# Shaping a nanobody against UPF0235 protein CKO25_01045

The target, from Chromatiaceae: MTWSRWRGDALELALHLTARATKDAFIGPAGDAYRVAIKAPPREGQANLSLRRFIAKAFGVPPSRVSLIAGARSRHKRVRIDAPRQFPIPIEPPPRGGSSGDFADTRSH

The starting nanobody: EVQVVESGGGLVQPGGSLRLSCAASGFGFIFSGAAVGWYRQAPGNQHERVAIISTVGITEYPDSVKGRFTISRDNAKNTGYLQMNSLKSEDTAVYYCATWWDDRSDRLYGYWGQGTQVTVSS

The predicted pose of the binder on its target:
Amino acid sequence: MTWSRWRGDALELALHLTARATKDAFIGPAGDAYRVAIKAPPREGQANLSLRRFIAKAFGVPPSRVSLIAGARSRHKRVRIDAPRQFPIPIEPPPRGGSSGDFADTRSH
Amino acid sequence: EVQVVESGGGLVQPGGSLRLSCAASGFGFIFSGAAVGWYRQAPGNQHERVAIISTVGITEYPDSVKGRFTISRDNAKNTGYLQMNSLKSEDTAVYYCATWWDDRSDRLYGYWGQGTQVTVSS
């Protein structure tokens, strides 16, 4: 997937933000980003705070584990989520790292 | 420990259908909190994602199977499914179910089954 990748135990997402929505919601992929609607007032900075809280709740982590790593003044955001505990959108598994029950060892080392 | 078991593979003619099942169980495992994915691997190839379903039912498919395959889940039965329609010879592979969630640590664990063979041959 072009809009998500793992960096160790951190998940990075490329998001396309739509503010002033009636509800916070994941909308769907669009190219190299995932579209997100945020119920936020039009005040500067409020959309970023609302996005951070929405992402934290959706991925089951406290807001301190969600960082806005790019796009503070853009609709194109990049966020990092440290050790997410829920997967509200289709996120691939992290790269192998000693988990039990790995399927048969295959060619992708 | 979590156990993942696939079933429903077999031999089918081109154009046919199969439904794969993915039963997951284990002490402390909460299936409704886990993502479910189906992957496949043909001899000599790397594994390929064929479907993922999120904890809230949002799905994703690669173009190679989109419109032909449908992933679903039944949280009451701790089971994921892959409905495969309009099967082609190119779909011949071992199909693996994967589920992943955070245990009580800050590390994510992926659990994979042993695989079920799907063979599409005239």

The site centers on a proline-rich target loop running from Arg85 to Pro94. The binder's CDR2 lies along target Phe87 to Pro90, its CDR3 reaches target Trp6, Arg65 and both ends of the loop, and its framework meets target Glu92 and Phe103. Numbering is sequential along each chain, not by an antibody scheme.

All structures and outcomes here are computed rather than measured, with each effect drawn from comparing predicted interfaces. Each step alters the best binder so far, called the template.

## CDR2 and the flanking CDR3 positions

Does the binder gain or lose affinity with valine in place of Ile58 and phenylalanine in place of Leu108?

It is predicted to lose affinity, so the template stays. Binder Ile58 rests on target Pro90, and binder Leu108 sits among target Trp6, Phe87 and Pro94. The variant cannot be placed reliably, and neither replacement can be singled out.

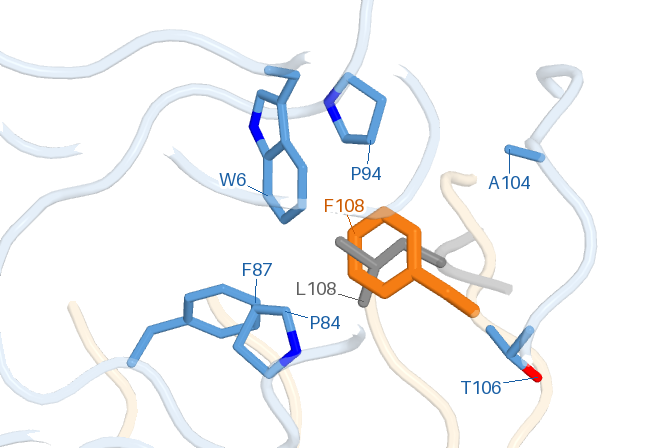
Phenylalanine in place of Leu108 near target Trp6, Phe87 and Pro94, with the old side chain gray, the new one orange and the target blue. These views use one predicted model apiece and draw its polar contacts as dashes; a bond that most other predictions lack is treated as absent in the text.

How would binding shift with valine in place of Ile52 and phenylalanine in place of Ser54?

It is expected to weaken, and both are dropped. Binder Ile52 touches target Pro90 and Glu92, while binder Ser54 hydrogen-bonds to the backbone of target Pro88. No dependable pose emerges, but valine offers less packing surface and phenylalanine lacks the bonding hydroxyl.

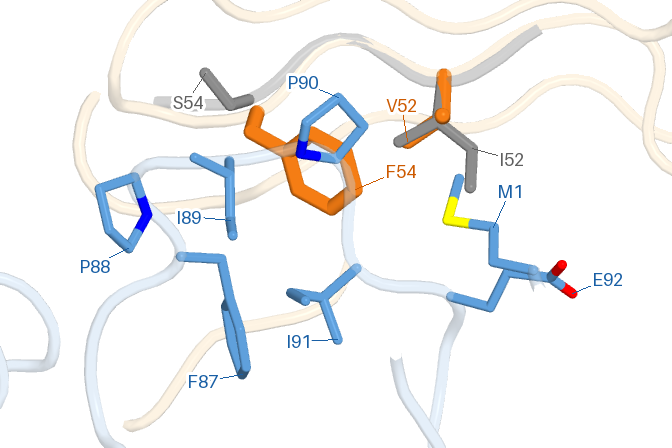
Valine in place of Ile52 and phenylalanine in place of Ser54, overlaid on the earlier pose beside target Phe87 to Glu92.

How does asparagine in place of Ser54 fare against the template?

It fares worse in the prediction and is set aside. With its pose uncertain, one can only infer that even a polar side chain may be too long for the space beside target Pro88 and Ile89.

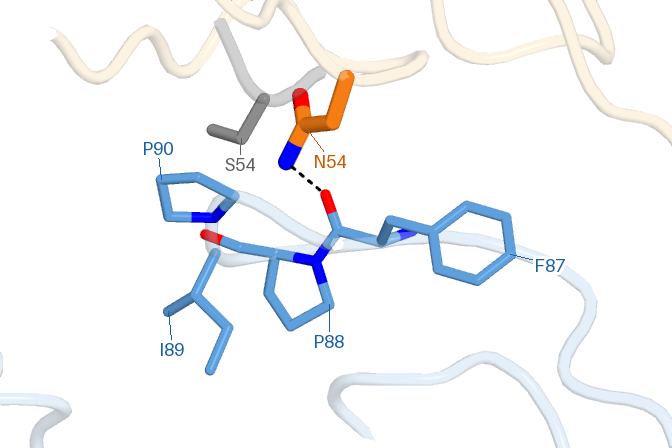
Asparagine in place of Ser54, beside target Phe87 to Pro90.

Is affinity gained or lost with aspartate in place of Glu60?

Predicted affinity rises, and Asp60 enters the template. Both acids lie against target Met1 and Pro90, so the contacts do not explain why the shorter one is preferred.

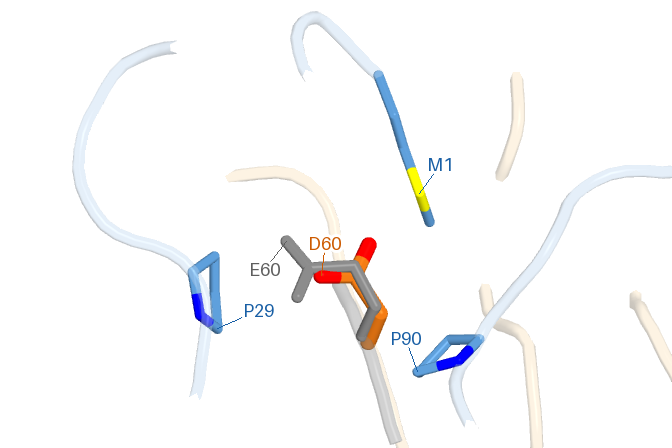
Aspartate in place of Glu60, near target Met1 and Pro90.

What would happen to binding with tryptophan in place of Ile52?

It is predicted to weaken greatly, so isoleucine stays. The variant finds no convincing position on the target. The broad indole ring is plausibly too bulky where isoleucine meets target Pro90 and Glu92.

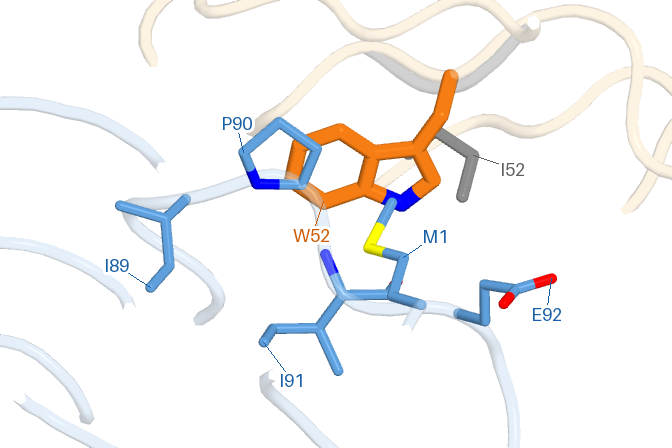
Tryptophan in place of Ile52, overlaid on the earlier pose near target Pro90 and Glu92.

How does the binder fare with valine in place of Ile58 and threonine in place of Gly110?

It fares about equally in the model, and the template is unchanged. Valine still reaches target Pro90, and threonine only grazes target Pro93 and Pro94. Binder Tyr39 and Asp106 lose their packing against target Pro93 and Arg65, respectively. Valine seems tolerable, although the two replacements could offset each other.

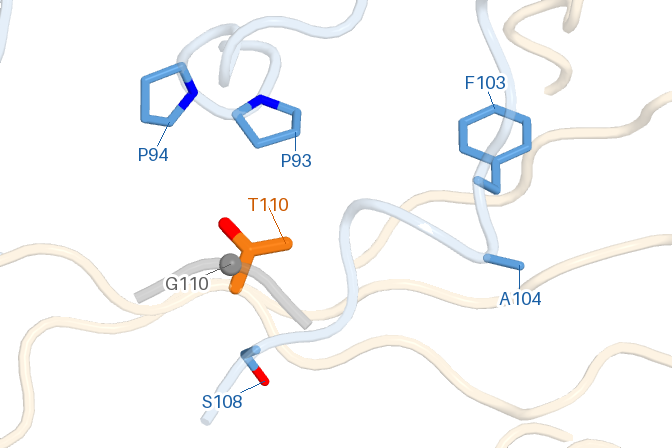
Threonine in place of Gly110, near target Pro93 and Pro94.

## CDR3 and the two ends of the target loop

Does threonine in place of the binder's Asp102 raise or lower affinity?

It raises computed affinity greatly and is carried forward. Aspartate forms a salt bridge with target Arg85. Threonine gives that up, still leans on the arginine, and hydrogen-bonds to the backbone of target Pro84. Binder Thr55 also gains packing against target Phe87. A small neutral group bonding to the backbone may suit this spot better than a charge that is costly to strip of water.

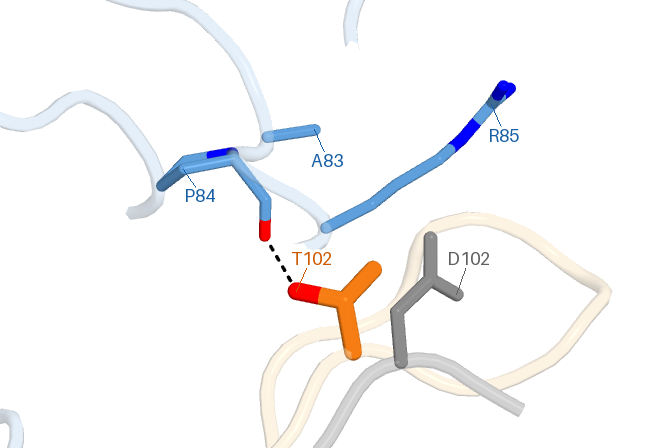
Threonine in place of Asp102, beside target Ala83, Pro84 and Arg85.

How would binding respond to tyrosine in place of Ser54 and arginine in place of Trp100?

It is expected to weaken sharply, and neither is kept. Binder Trp100 spans target Phe87, Glu92, Pro93 and Pro94 and bonds to the backbone of target Ile91. Flexible, charged arginine may cover that largely nonpolar surface poorly, and tyrosine may crowd target Pro88 and Ile89. The variant has no trustworthy pose, and either replacement could be responsible.

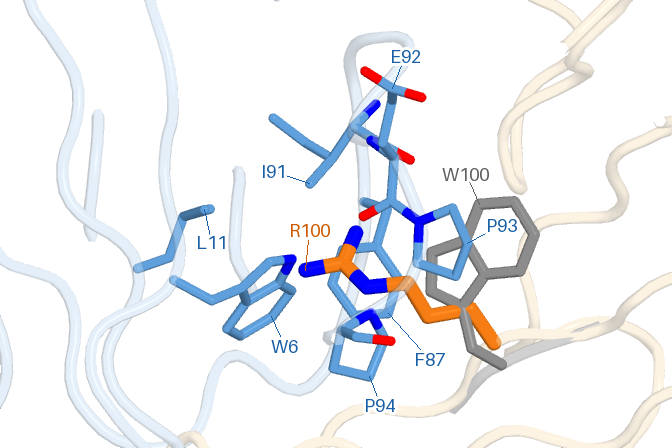
Arginine in place of Trp100, overlaid on the earlier pose near target Phe87 and Ile91 to Pro94.

How does a binder with threonine in place of Asp103 and arginine in place of Tyr109 compare?

It is predicted to fare better and becomes the template. Neither old residue holds a steady target contact, nor does the new arginine, but binder Thr103 makes a backbone hydrogen bond to target Arg85. The pose shifts: binder Thr102 and Asp106 reach target Ala83, and binder Ser54 trades packing on target Pro88 for a bond to the backbone of target Phe87. The benefit may lie in this wider rearrangement.

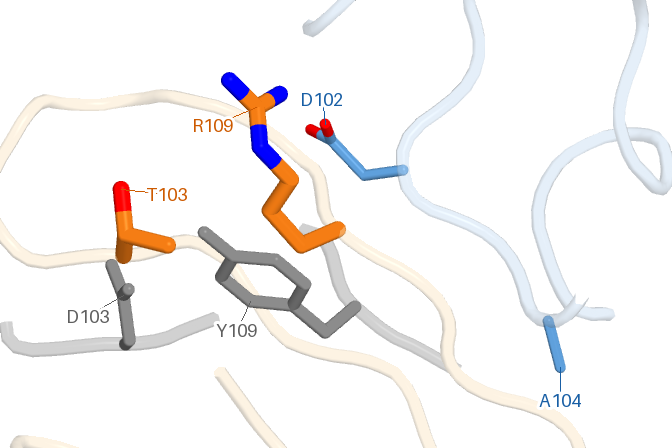
Threonine in place of Asp103 and arginine in place of Tyr109, with target Asp102 and Ala104.

Does affinity rise or fall with phenylalanine in place of Leu108 alone?

Modelled affinity falls, so leucine remains. Leucine touches target Trp6, Asp9 and Pro94 and makes a backbone hydrogen bond to that aspartate. Phenylalanine meets only target Pro93 and Pro94, and the binder moves, parting its Ala35 from target Phe87. The rigid ring apparently fits leucine's niche poorly.

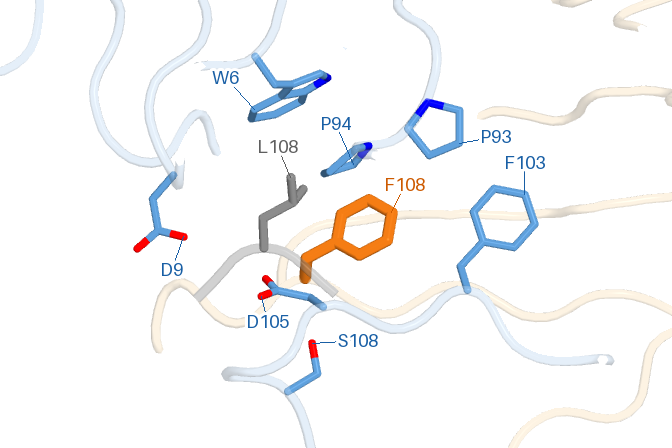
Phenylalanine in place of Leu108, with target Trp6, Asp9, Pro93 and Pro94.

Which way would binding move with asparagine in place of Thr103 and valine in place of Gly110?

It is expected to strengthen, and both join the template. Asparagine preserves the backbone bond to target Arg85, while valine adds a nonpolar side chain against target Pro93, which binder Tyr39 and Trp112 release. Binder Tyr39 now hydrogen-bonds to target Glu92, and binder Gln41 to the backbone of target Gly101. The share due to each replacement is unknown.

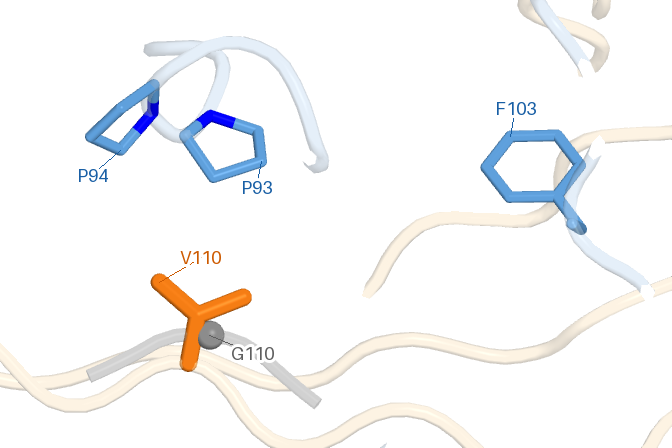
Valine in place of Gly110, near target Pro93, Pro94 and Phe103.

How does isoleucine in place of the binder's Asp106 fare?

It fares worse in the model and is discarded. Aspartate forms salt bridges with target Arg65 and Arg85, whereas isoleucine keeps only the contact with target Ala83. Leaving these arginines without their acidic partner is the likely cost.

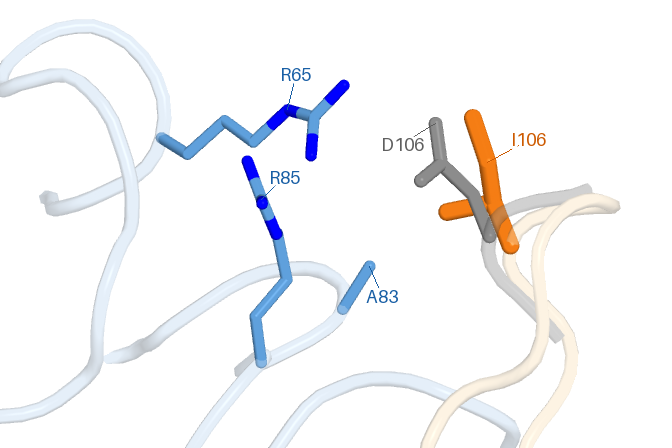
Isoleucine in place of Asp106, with target Arg65, Ala83 and Arg85.

Does the binder gain or lose affinity with tryptophan in place of Thr102?

It loses a great deal of predicted affinity, so threonine stays. Tryptophan retains the bond to the backbone of target Pro84 and touches more of the target, including Asp9 and Phe87. Yet the pose shifts, separating binder Ala35 from target Phe87 and binder Tyr39 from target Phe103. Making room for the ring seems to cost more elsewhere than it earns locally.

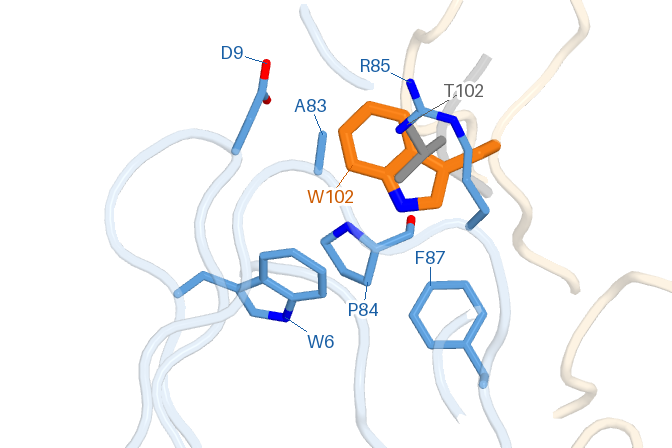
Tryptophan in place of Thr102, near target Asp9, Ala83 to Arg85, and Phe87.

## CDR2 along the middle of the loop

How would binding change with histidine in place of Ser54?

It is predicted to weaken, and serine is retained. Histidine touches target Phe87 through Pro90 and bonds to the target backbone at Ile89 instead of Phe87. Meanwhile, binder Thr55 loses its backbone pairing with target Phe87, and binder Ile52 leaves target Pro90. The larger side chain probably pries its neighbors off the loop.

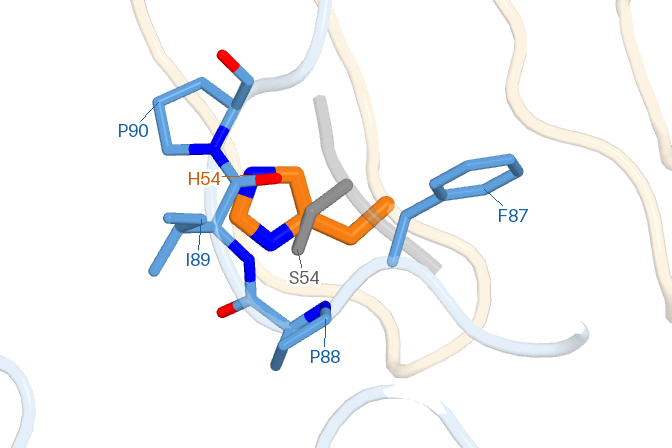
Histidine in place of Ser54, along target Phe87 to Pro90.

How does leucine in place of Thr59 compare with the template?

It comes out about equal in the prediction and is not adopted. Threonine only brushes target Pro90, and leucine makes no lasting contact, suggesting a peripheral position. Binder Ser54 loses its touch on target Ile89 with little apparent effect.

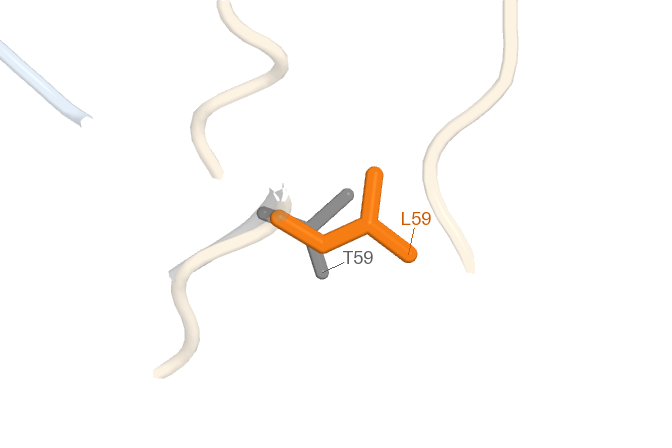
Leucine in place of Thr59, with no target residue near enough to draw.

Is affinity gained or lost with phenylalanine in place of Ile58 and tryptophan in place of Tyr111?

Computed affinity drops, and the template stands. Phenylalanine reaches target Ile89 as well as Pro90, while neither residue at binder position 111 steadily meets the target. Binder Ala35 leaves target Phe87, binder Gln41 no longer rests on target Phe103, and binder Thr102 loses its backbone bond to target Arg85. These scattered losses may explain the result, but cannot be pinned on one replacement.

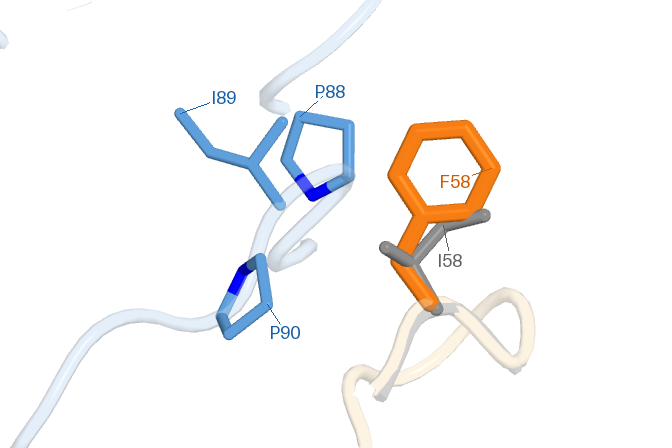
Phenylalanine in place of Ile58, beside target Pro88, Ile89 and Pro90.

## The whole interface

The best design overall: EVQVVESGGGLVQPGGSLRLSCAASGFGFIFSGAAVGWYRQAPGNQHERVAIISTVGITDYPDSVKGRFTISRDNAKNTGYLQMNSLKSEDTAVYYCATWWTNRSDRLRVYWGQGTQVTVSS

It carries Asp60, Thr102, Asn103, Arg109 and Val110. Its interface is modelled with confidence, and it is predicted to bind far better than the starting nanobody.

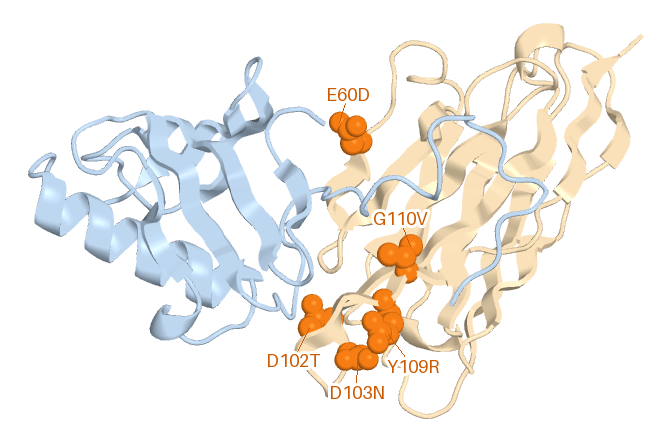
The final complex, with the target pale blue, the binder pale orange and the side chains that differ from the start as orange spheres.

What does this target want from a binder?

The predictions favor a binder that follows the target loop's backbone with small polar residues and covers its rings with well-fitted nonpolar ones. In CDR2, Ser54 and Thr55 bond to the backbone of target Phe87, while binder Ile52, Ile58 and the short acid Asp60 surround target Pro90.

In CDR3, they favor Trp100 across the loop, Leu108 against target Trp6 and Pro94, a small hydroxyl side chain at binder position 102, and an acid at 106 facing target Arg65 and Arg85. Binder Asn103, Arg109 and Val110 are supported only as parts of paired replacements. The framework completes the interface, with its Tyr39 and Arg49 holding target Glu92 and its aromatic residues meeting target Phe103.

The predictions disfavor removing the charge at binder position 106 and adding bulk at 52, 54, 102 or 108. Every variant that replaces binder Ser54 fares worse, and a larger side chain can win contacts of its own while the interface as a whole suffers.